# A minibinder for an SRPBCC family protein

The target is an SRPBCC family protein from a Gammaproteobacteria bacterium.

Target sequence: MQSIRLEQELACPASAVWEIVSDVCRSDWVPMVDAIALDGDVRSFEMAGVGSIQERILEVDHDALRLRYSAISTPANIEHHLATICIVPDGDSCVLQWTTEIAPDQYADTVRGGMQLSIAELRKVLEP

Starting binder sequence: QEELSEEERAEIFEEVMRIYEEMAELRRERRKVRSEEAEREISSRLAYLNKKLEELNYLVLIF

This is the structural model for those sequences.
């Protein structure tokens, strides 16, 4: 099991970032995903080159600006997956903190790459 | 069954990331185009890139 942590300073208010992140069906910043369907606390999507994925939304805390979710159905044999996104306000700016726990370890590099690409797309969506 | 070396997995990962970056650009372009022909050309390129991703093997399917 590996724990991957990324941080990104963003030159916009925390509320602007949280509005995007807390909208769990919003896919314009998620690489390789054109649409996300939500049924209760489970979101479902097709990820290009990967296949069908379901994730359970474990927590959407609008006070702490924290989203937690876990993959519950994937084409691969995932032993553990738990992701946490926190938005930390800093005046007119903020810091996005993203931690993903993943097992087995062979998926760590691809998960890190996907997180990095998602952050890059999020920054583009946030551009005026 | 054959197992991929660490170097082979790294090469596949880099190719997957290059493909994802191109697909992200194409998706942004598709939202901007106003003609059905331009949209179909972009969608055809996206379908080709998706097929390349499938050929690169299951080991890189999770992000």
């Amino acid at each position: 099991m590996q724990s991957i942590r990324l941080e990104q300073e963003l030159a916009c208010p925390a509320s602007a970032v949280w509005e995007i992140v807390s909208d769990v069906c919003r896919s314009d910043w998620v690489p390789m995903v054109d649409a996300i369907a939500l049924d209760g606390d489970v979101r479902s999507f097709e990820m290009a080159g990967v296949g069908s994925i379901q994730e359970r939304i474990l927590e959407v805390d609008h006070d702490a600006l924290r989203l937690r979710y876990s993959a519950i159905s994937t084409p691969a044999n995932i032993e553990h997956h738990l992701a946490t996104i926190c938005i930390v306000p800093d005046g007119d700016s903020c810091v996005l903190q993203w931690t993903t726990e993943i097992a087995p370890d062979q998926y760590a590099d691809t998960v890190r790459g996907g997180m990095q690409l998602s952050i890059a797309e999020l920054r583009k969506v946030l551009e005026p | 069954q054959e197992e991929l070396s660490e170097e082979e997995r790294a090469e596949i990962f880099e190719e997957v990331m290059r493909i994802y970056e191109e697909m992200a650009e194409l998706r942004r372009e598709r939202r901007k185009v106003r003609s059905e022909e331009a949209e179909r050309e972009i969608s055809s390129r996206l379908a080709y890139l998706n097929k390349k991703l499938e050929e690169l093997n299951y080991l890189v399917l999770i992000f």

Every structure and binding outcome here is a prediction from a modeled interface, not a measurement.

## Round 1: Y20F, R27F and I62L

The binder receives Y20F and R27F in its first helix and I62L in its C-terminal tail. The starting design has no reliable pose, so the old residues have no assignable partners.

The variant is predicted to perform far better against the target and becomes the working design. F20 rests on target M32, F27 on target M32, V33, D34 and A48, and L62 on target M47 and V50. Nonpolar side chains plausibly suit this largely hydrophobic surface, though no mutation can be credited individually.

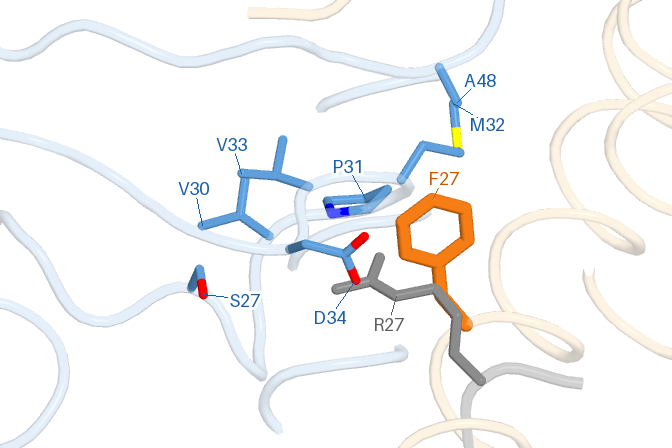
R27F beside target M32, V33, D34 and A48, with the old side chain gray, the new one orange and target residues blue. In every panel, a dashed line is a polar contact in that particular model; the text follows the consensus of the predictions, so the two can differ.

## Round 2: E21P, L53F and L62F

Binder E21, in the first helix, grazes target L117. L53, in the second helix, lies against target G49, and L62 against target M47 and V50.

Bearing all three substitutions, the binder is expected to bind far less strongly, and they are dropped. No dependable pose remains. Proline may disrupt the helix, or either phenylalanine may crowd the interface.

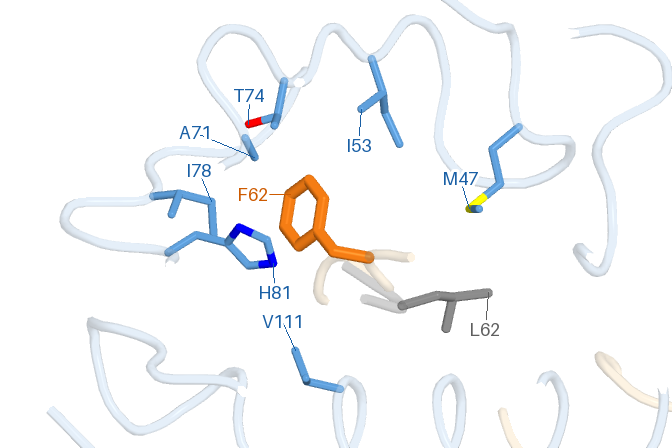
L62F with target M47, I53, T74 and I78.

## Round 3: L62V

Valine shortens the tail leucine that touches target M47 and V50.

The complex is predicted to form about as readily, and leucine stays. V62 meets target T74 instead, while binder L59 picks up target Y107. The tail seems able to rearrange around a smaller aliphatic residue.

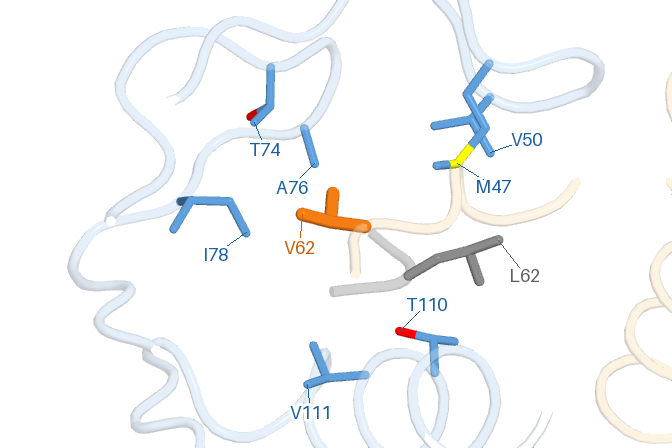
L62V with target M47, V50 and T74.

## Round 4: F27M

Methionine replaces the first-helix ring that covers target M32, V33, D34 and A48.

The modeled complex appears less stable, so phenylalanine is retained. M27 keeps the same partners, and binder R31 trades packing on target D28 for a salt bridge to target D34. The contacts do not explain the loss, but a rigid, flat ring may fit this patch better than a flexible chain.

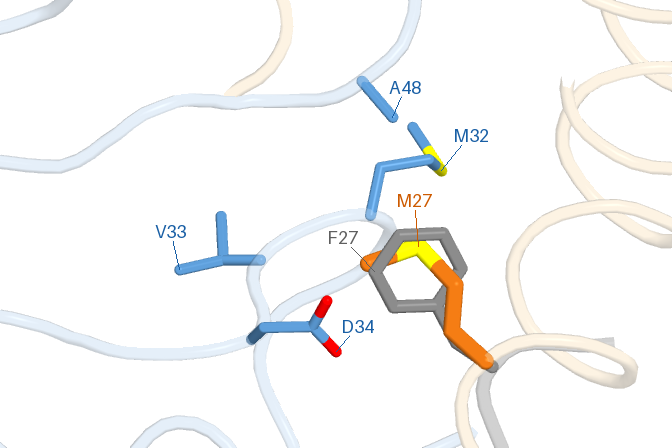
F27M with target M32, V33, D34 and A48.

## Round 5: L61V

In the binder's tail, L61 makes only glancing contact with target I78, Y107, T110 and V111.

The model estimates that L61V boosts binding, and it joins the working design. V61 nestles against target A76, I78 and Y107. Binder L59 gains target Y107, and binder F63 gains target P31 and G114. The compact, branched side chain probably lets the whole tail sit closer.

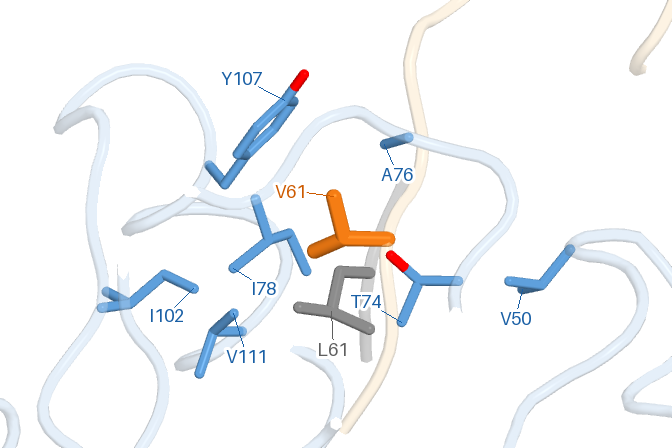
L61V with target A76, I78, Y107 and V111.

## Round 6: F27K

Lysine takes the place of binder F27, which packs against target M32, V33, D34 and A48.

Next to the working design, the variant is predicted to bind far worse and is discarded. It has no credible pose. Although target D34 offers an opposite charge, this site apparently needs nonpolar coverage, consistent with the unsettled starting design, which has arginine here.

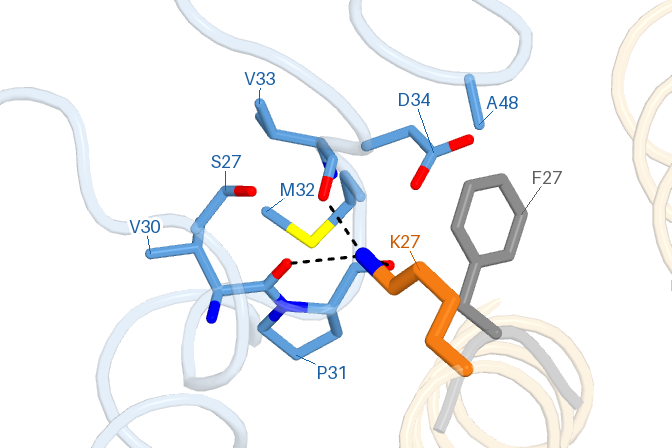
F27K with target M32, V33, D34 and A48.

## Round 7: A24M and L59E

Binder A24 sits in the first helix against target L117 and E121, and tail residue L59 leans on target Y107.

The pair performs worse in the prediction and is not kept. M24 additionally reaches target P31 and M32, while E59 touches target A76 and hydrogen-bonds to Y107. However, binder F63 loses target P31 and G114. A displaced tail, or the cost of stripping water from glutamate, could outweigh the added contacts.

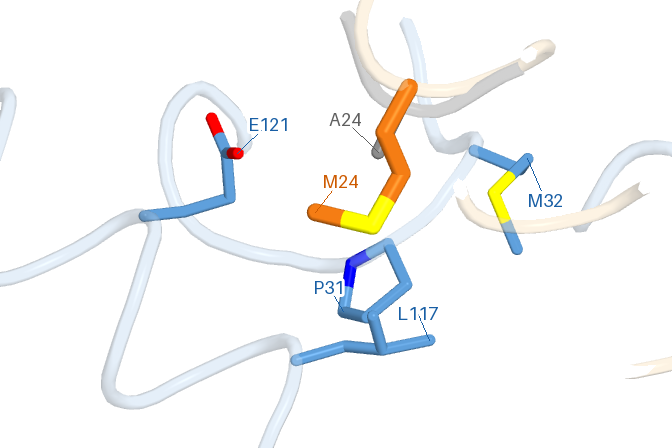
A24M with target P31, M32, L117 and E121.

## Round 8: M23W and V60F

Both mutations introduce large rings. Binder M23, in the first helix, contacts target M32 and A48, and tail residue V60 contacts target V50 and T110.

With these substitutions, computed binding is far weaker, and both are rejected. The binder no longer docks convincingly. At least one site probably lacks room for the added bulk.

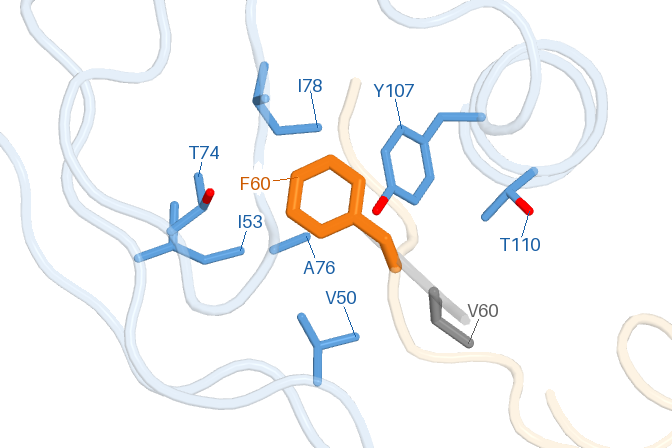
V60F with target V50, I53, Y107 and T110.

## Round 9: M17F, A24Q and F63E

In the binder's first helix, M17 lies on target G113 and A24 on target L117 and E121. The terminal F63 touches target P31, M32, M47 and G114.

The complex is expected to form far less readily, so the working design stands. No trustworthy pose emerges. Placing a carboxylate among nonpolar residues is a plausible cause, but either helix mutation may contribute.

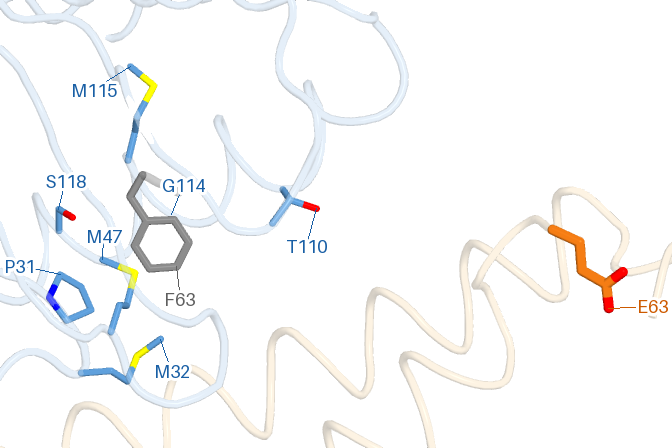
F63E, laid onto the earlier design's pose, with target P31, M32, M47 and G114.

## Round 10: M17A

Alanine trims the binder methionine that lies over G113 in a target helix.

The predicted complex appears far less stable, and methionine stays. This single mutation leaves no well-defined pose. Glycine has no side chain, so it likely leaves a hollow that methionine can fill and alanine cannot reach.

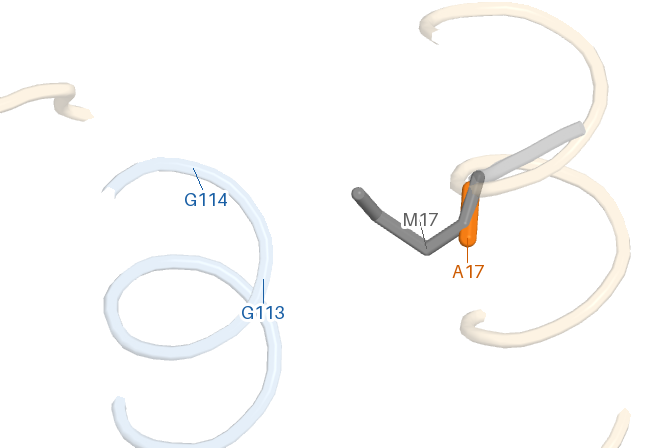
M17A with target G113 and G114.

## Round 11: M17H, F27H and Y58D

Binder M17 covers target G113, F27 covers target M32, V33, D34 and A48, and tail residue Y58 brushes target T110.

The model estimates that the trio greatly diminishes binding, and none is adopted. The pose again becomes uncertain. Polar histidine may be a poor substitute at two helix positions already sensitive to mutation, though the aspartate's role cannot be separated.

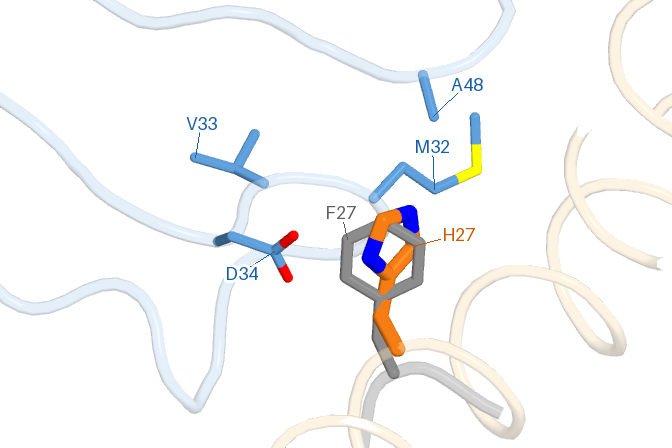
F27H with target M32, V33, D34 and A48.

## Round 12: F20Y, A24Q and V60A

Binder F20 touches target M32, A24 touches target L117 and E121, and V60 touches target V50 and T110.

The variant is predicted to bind far worse than the working design and is set aside. Y20 still meets target M32. Q24 hydrogen-bonds to target E121 and the M32 backbone but leaves L117, while A60 scarcely reaches valine's partners. The new hydrogen bonds apparently fail to repay lost nonpolar packing or the burial of polar groups.

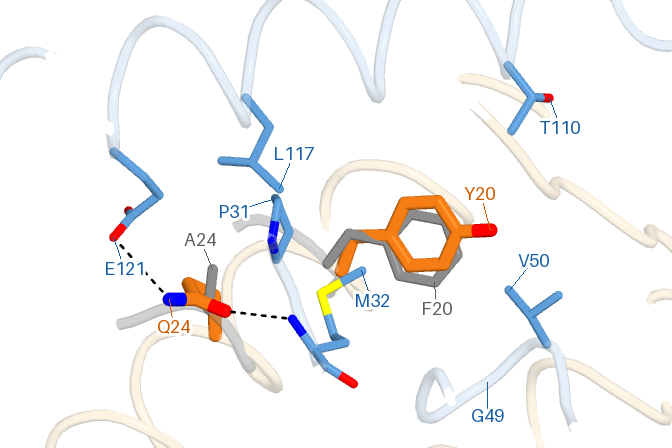
A24Q and F20Y with target P31, M32, L117 and E121.

## Round 13: F20A and A24I

Along the first helix, binder F20 on target M32 shrinks, while A24 on target L117 and E121 grows.

The variant's computed performance is worse, and it is dropped. A20 retains target M32, I24 adds target P31, and binder E25 forms a salt bridge with target K124. Yet binder L59, V60 and F63 lose target Y107, V50 and P31, respectively. Redistributing bulk along the helix may loosen the tail.

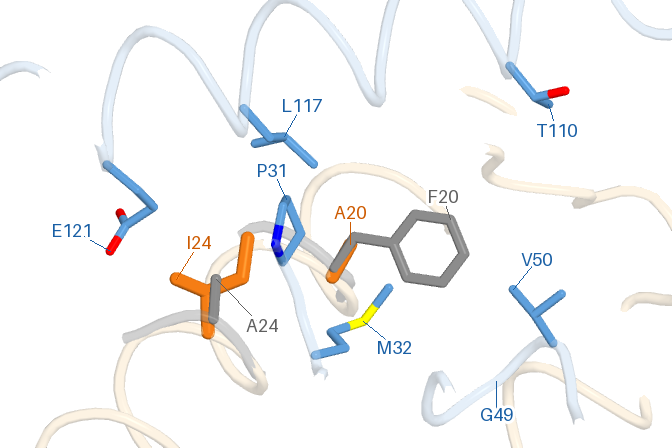
A24I and F20A with target P31, M32, L117 and E121.

## Round 14: N50E and L53V

Both second-helix residues face target G49: binder N50 hydrogen-bonds to its backbone, and L53 packs against it.

Bearing this pair, the binder is predicted to bind more strongly and becomes the working design. E50 rests on target A48, and V53 barely reaches G49. Binder V61 gains backbone hydrogen bonds to target T110 and V111, and F13 gains target T110, while F63 leaves target P31 and M47. The benefit may come indirectly from a reseated tail, and neither mutation is isolated.

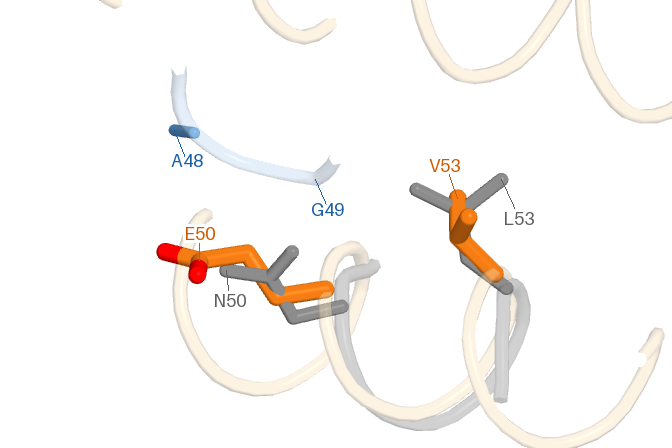
N50E and L53V with target A48 and G49.

## Round 15: E21R

This mutation reverses the charge of binder E21, which now packs against target L117.

The modeled complex forms about as readily, and glutamate stays. R21 only skims L117, suggesting a peripheral position where charge matters little.

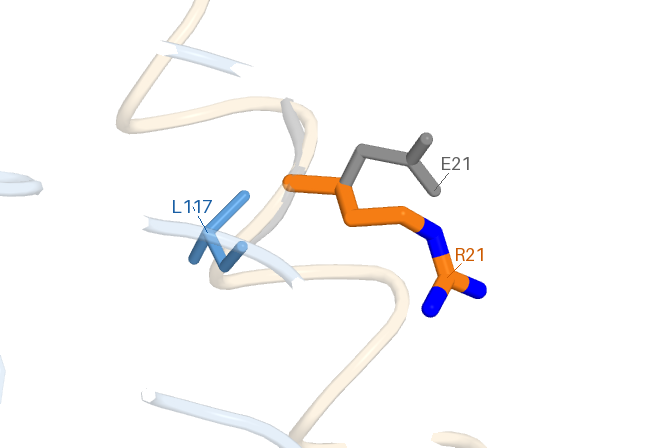
E21R with target L117.

## Round 16: F13H, L59A and F63I

Binder F13, in the first helix, contacts target D109 and T110, and L59 grazes target Y107. F63 now lies among target I53, A71, T74, I78 and H81, with a backbone hydrogen bond to H81.

The complex appears about as stable in the prediction, and the working design is unchanged. H13 keeps both partners, and A59 lightly touches target Y107 and T110. I63 retains most of its site, its backbone now bonding to target Y69. These positions seem tolerant, although opposing effects could cancel.

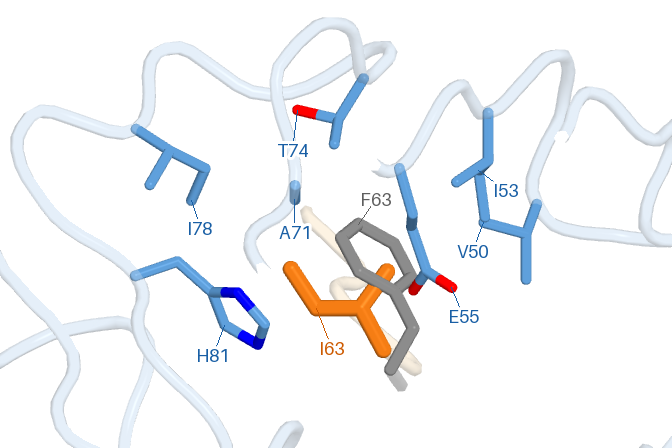
F63I with target I53, A71, T74, I78 and H81.

## Round 17: L59P

Proline replaces the tail leucine that only just reaches target Y107.

The model estimates that L59P boosts binding, and it is carried forward. P59 packs against Y107, and binder Y58 gains packing and a hydrogen bond with target D109, although binder V60 loses target V50. Proline restricts the backbone and may hold the tail in a shape that suits the target.

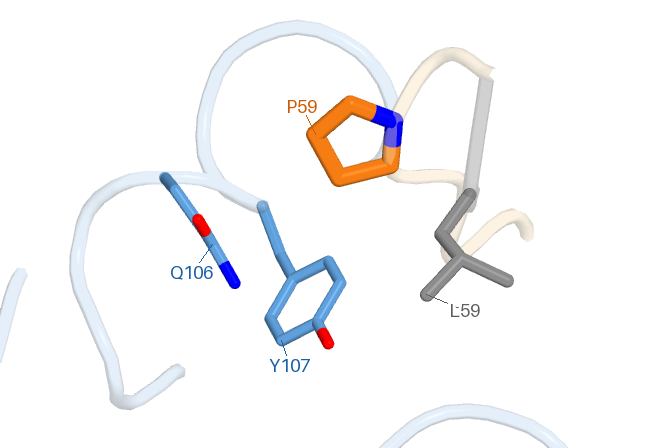
L59P with target Q106 and Y107.

## What this target wants from a binder

The best design overall combines Y20F, R27F, N50E, L53V, L59P, L61V and I62L. It has a confidently modeled interface and is predicted to bind far better than the start.

Final binder sequence: QEELSEEERAEIFEEVMRIFEEMAELFRERRKVRSEEAEREISSRLAYLEKKVEELNYPVVLF

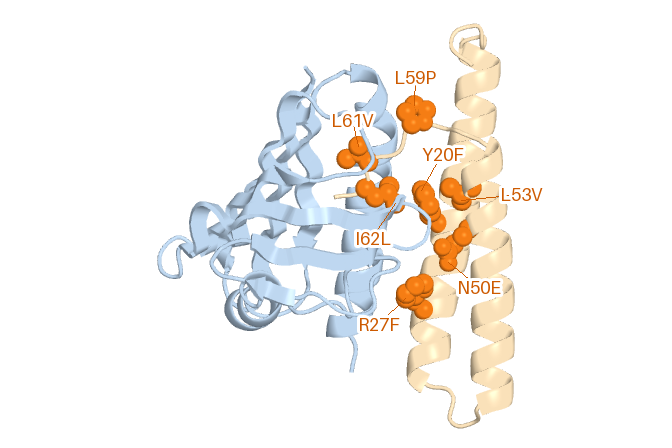
The whole final complex, with the target pale blue, the binder pale orange and side chains that differ from the start as orange spheres.

The predictions favor a nonpolar face on the binder's first helix: methionine at 17 over target G113, and phenylalanines at 20 and 27 around target M32. Positions 17 and 27 have the clearest evidence, from single mutations. M23 and a small A24 complete this face, though their replacements appear only in combinations. At its edge, binder R28 and R30 form salt bridges with target E121 and D34.

In the tail, the predictions favor proline at 59 against target Y107 and valine at 61, whose backbone bonds to target T110 and V111. Moderate aliphatic residues suit 60 and 62, and a hydrophobic residue suits 63, near target I53 and A71. In the second helix, E50 and V53 are favored as a pair.

The predictions argue against shortening M17 or putting a positive charge at 27. Less directly, they discourage extra bulk at 23, 24, 60 and 62, a charged side chain at 63, proline within the first helix, and trading nonpolar packing for side-chain hydrogen bonds.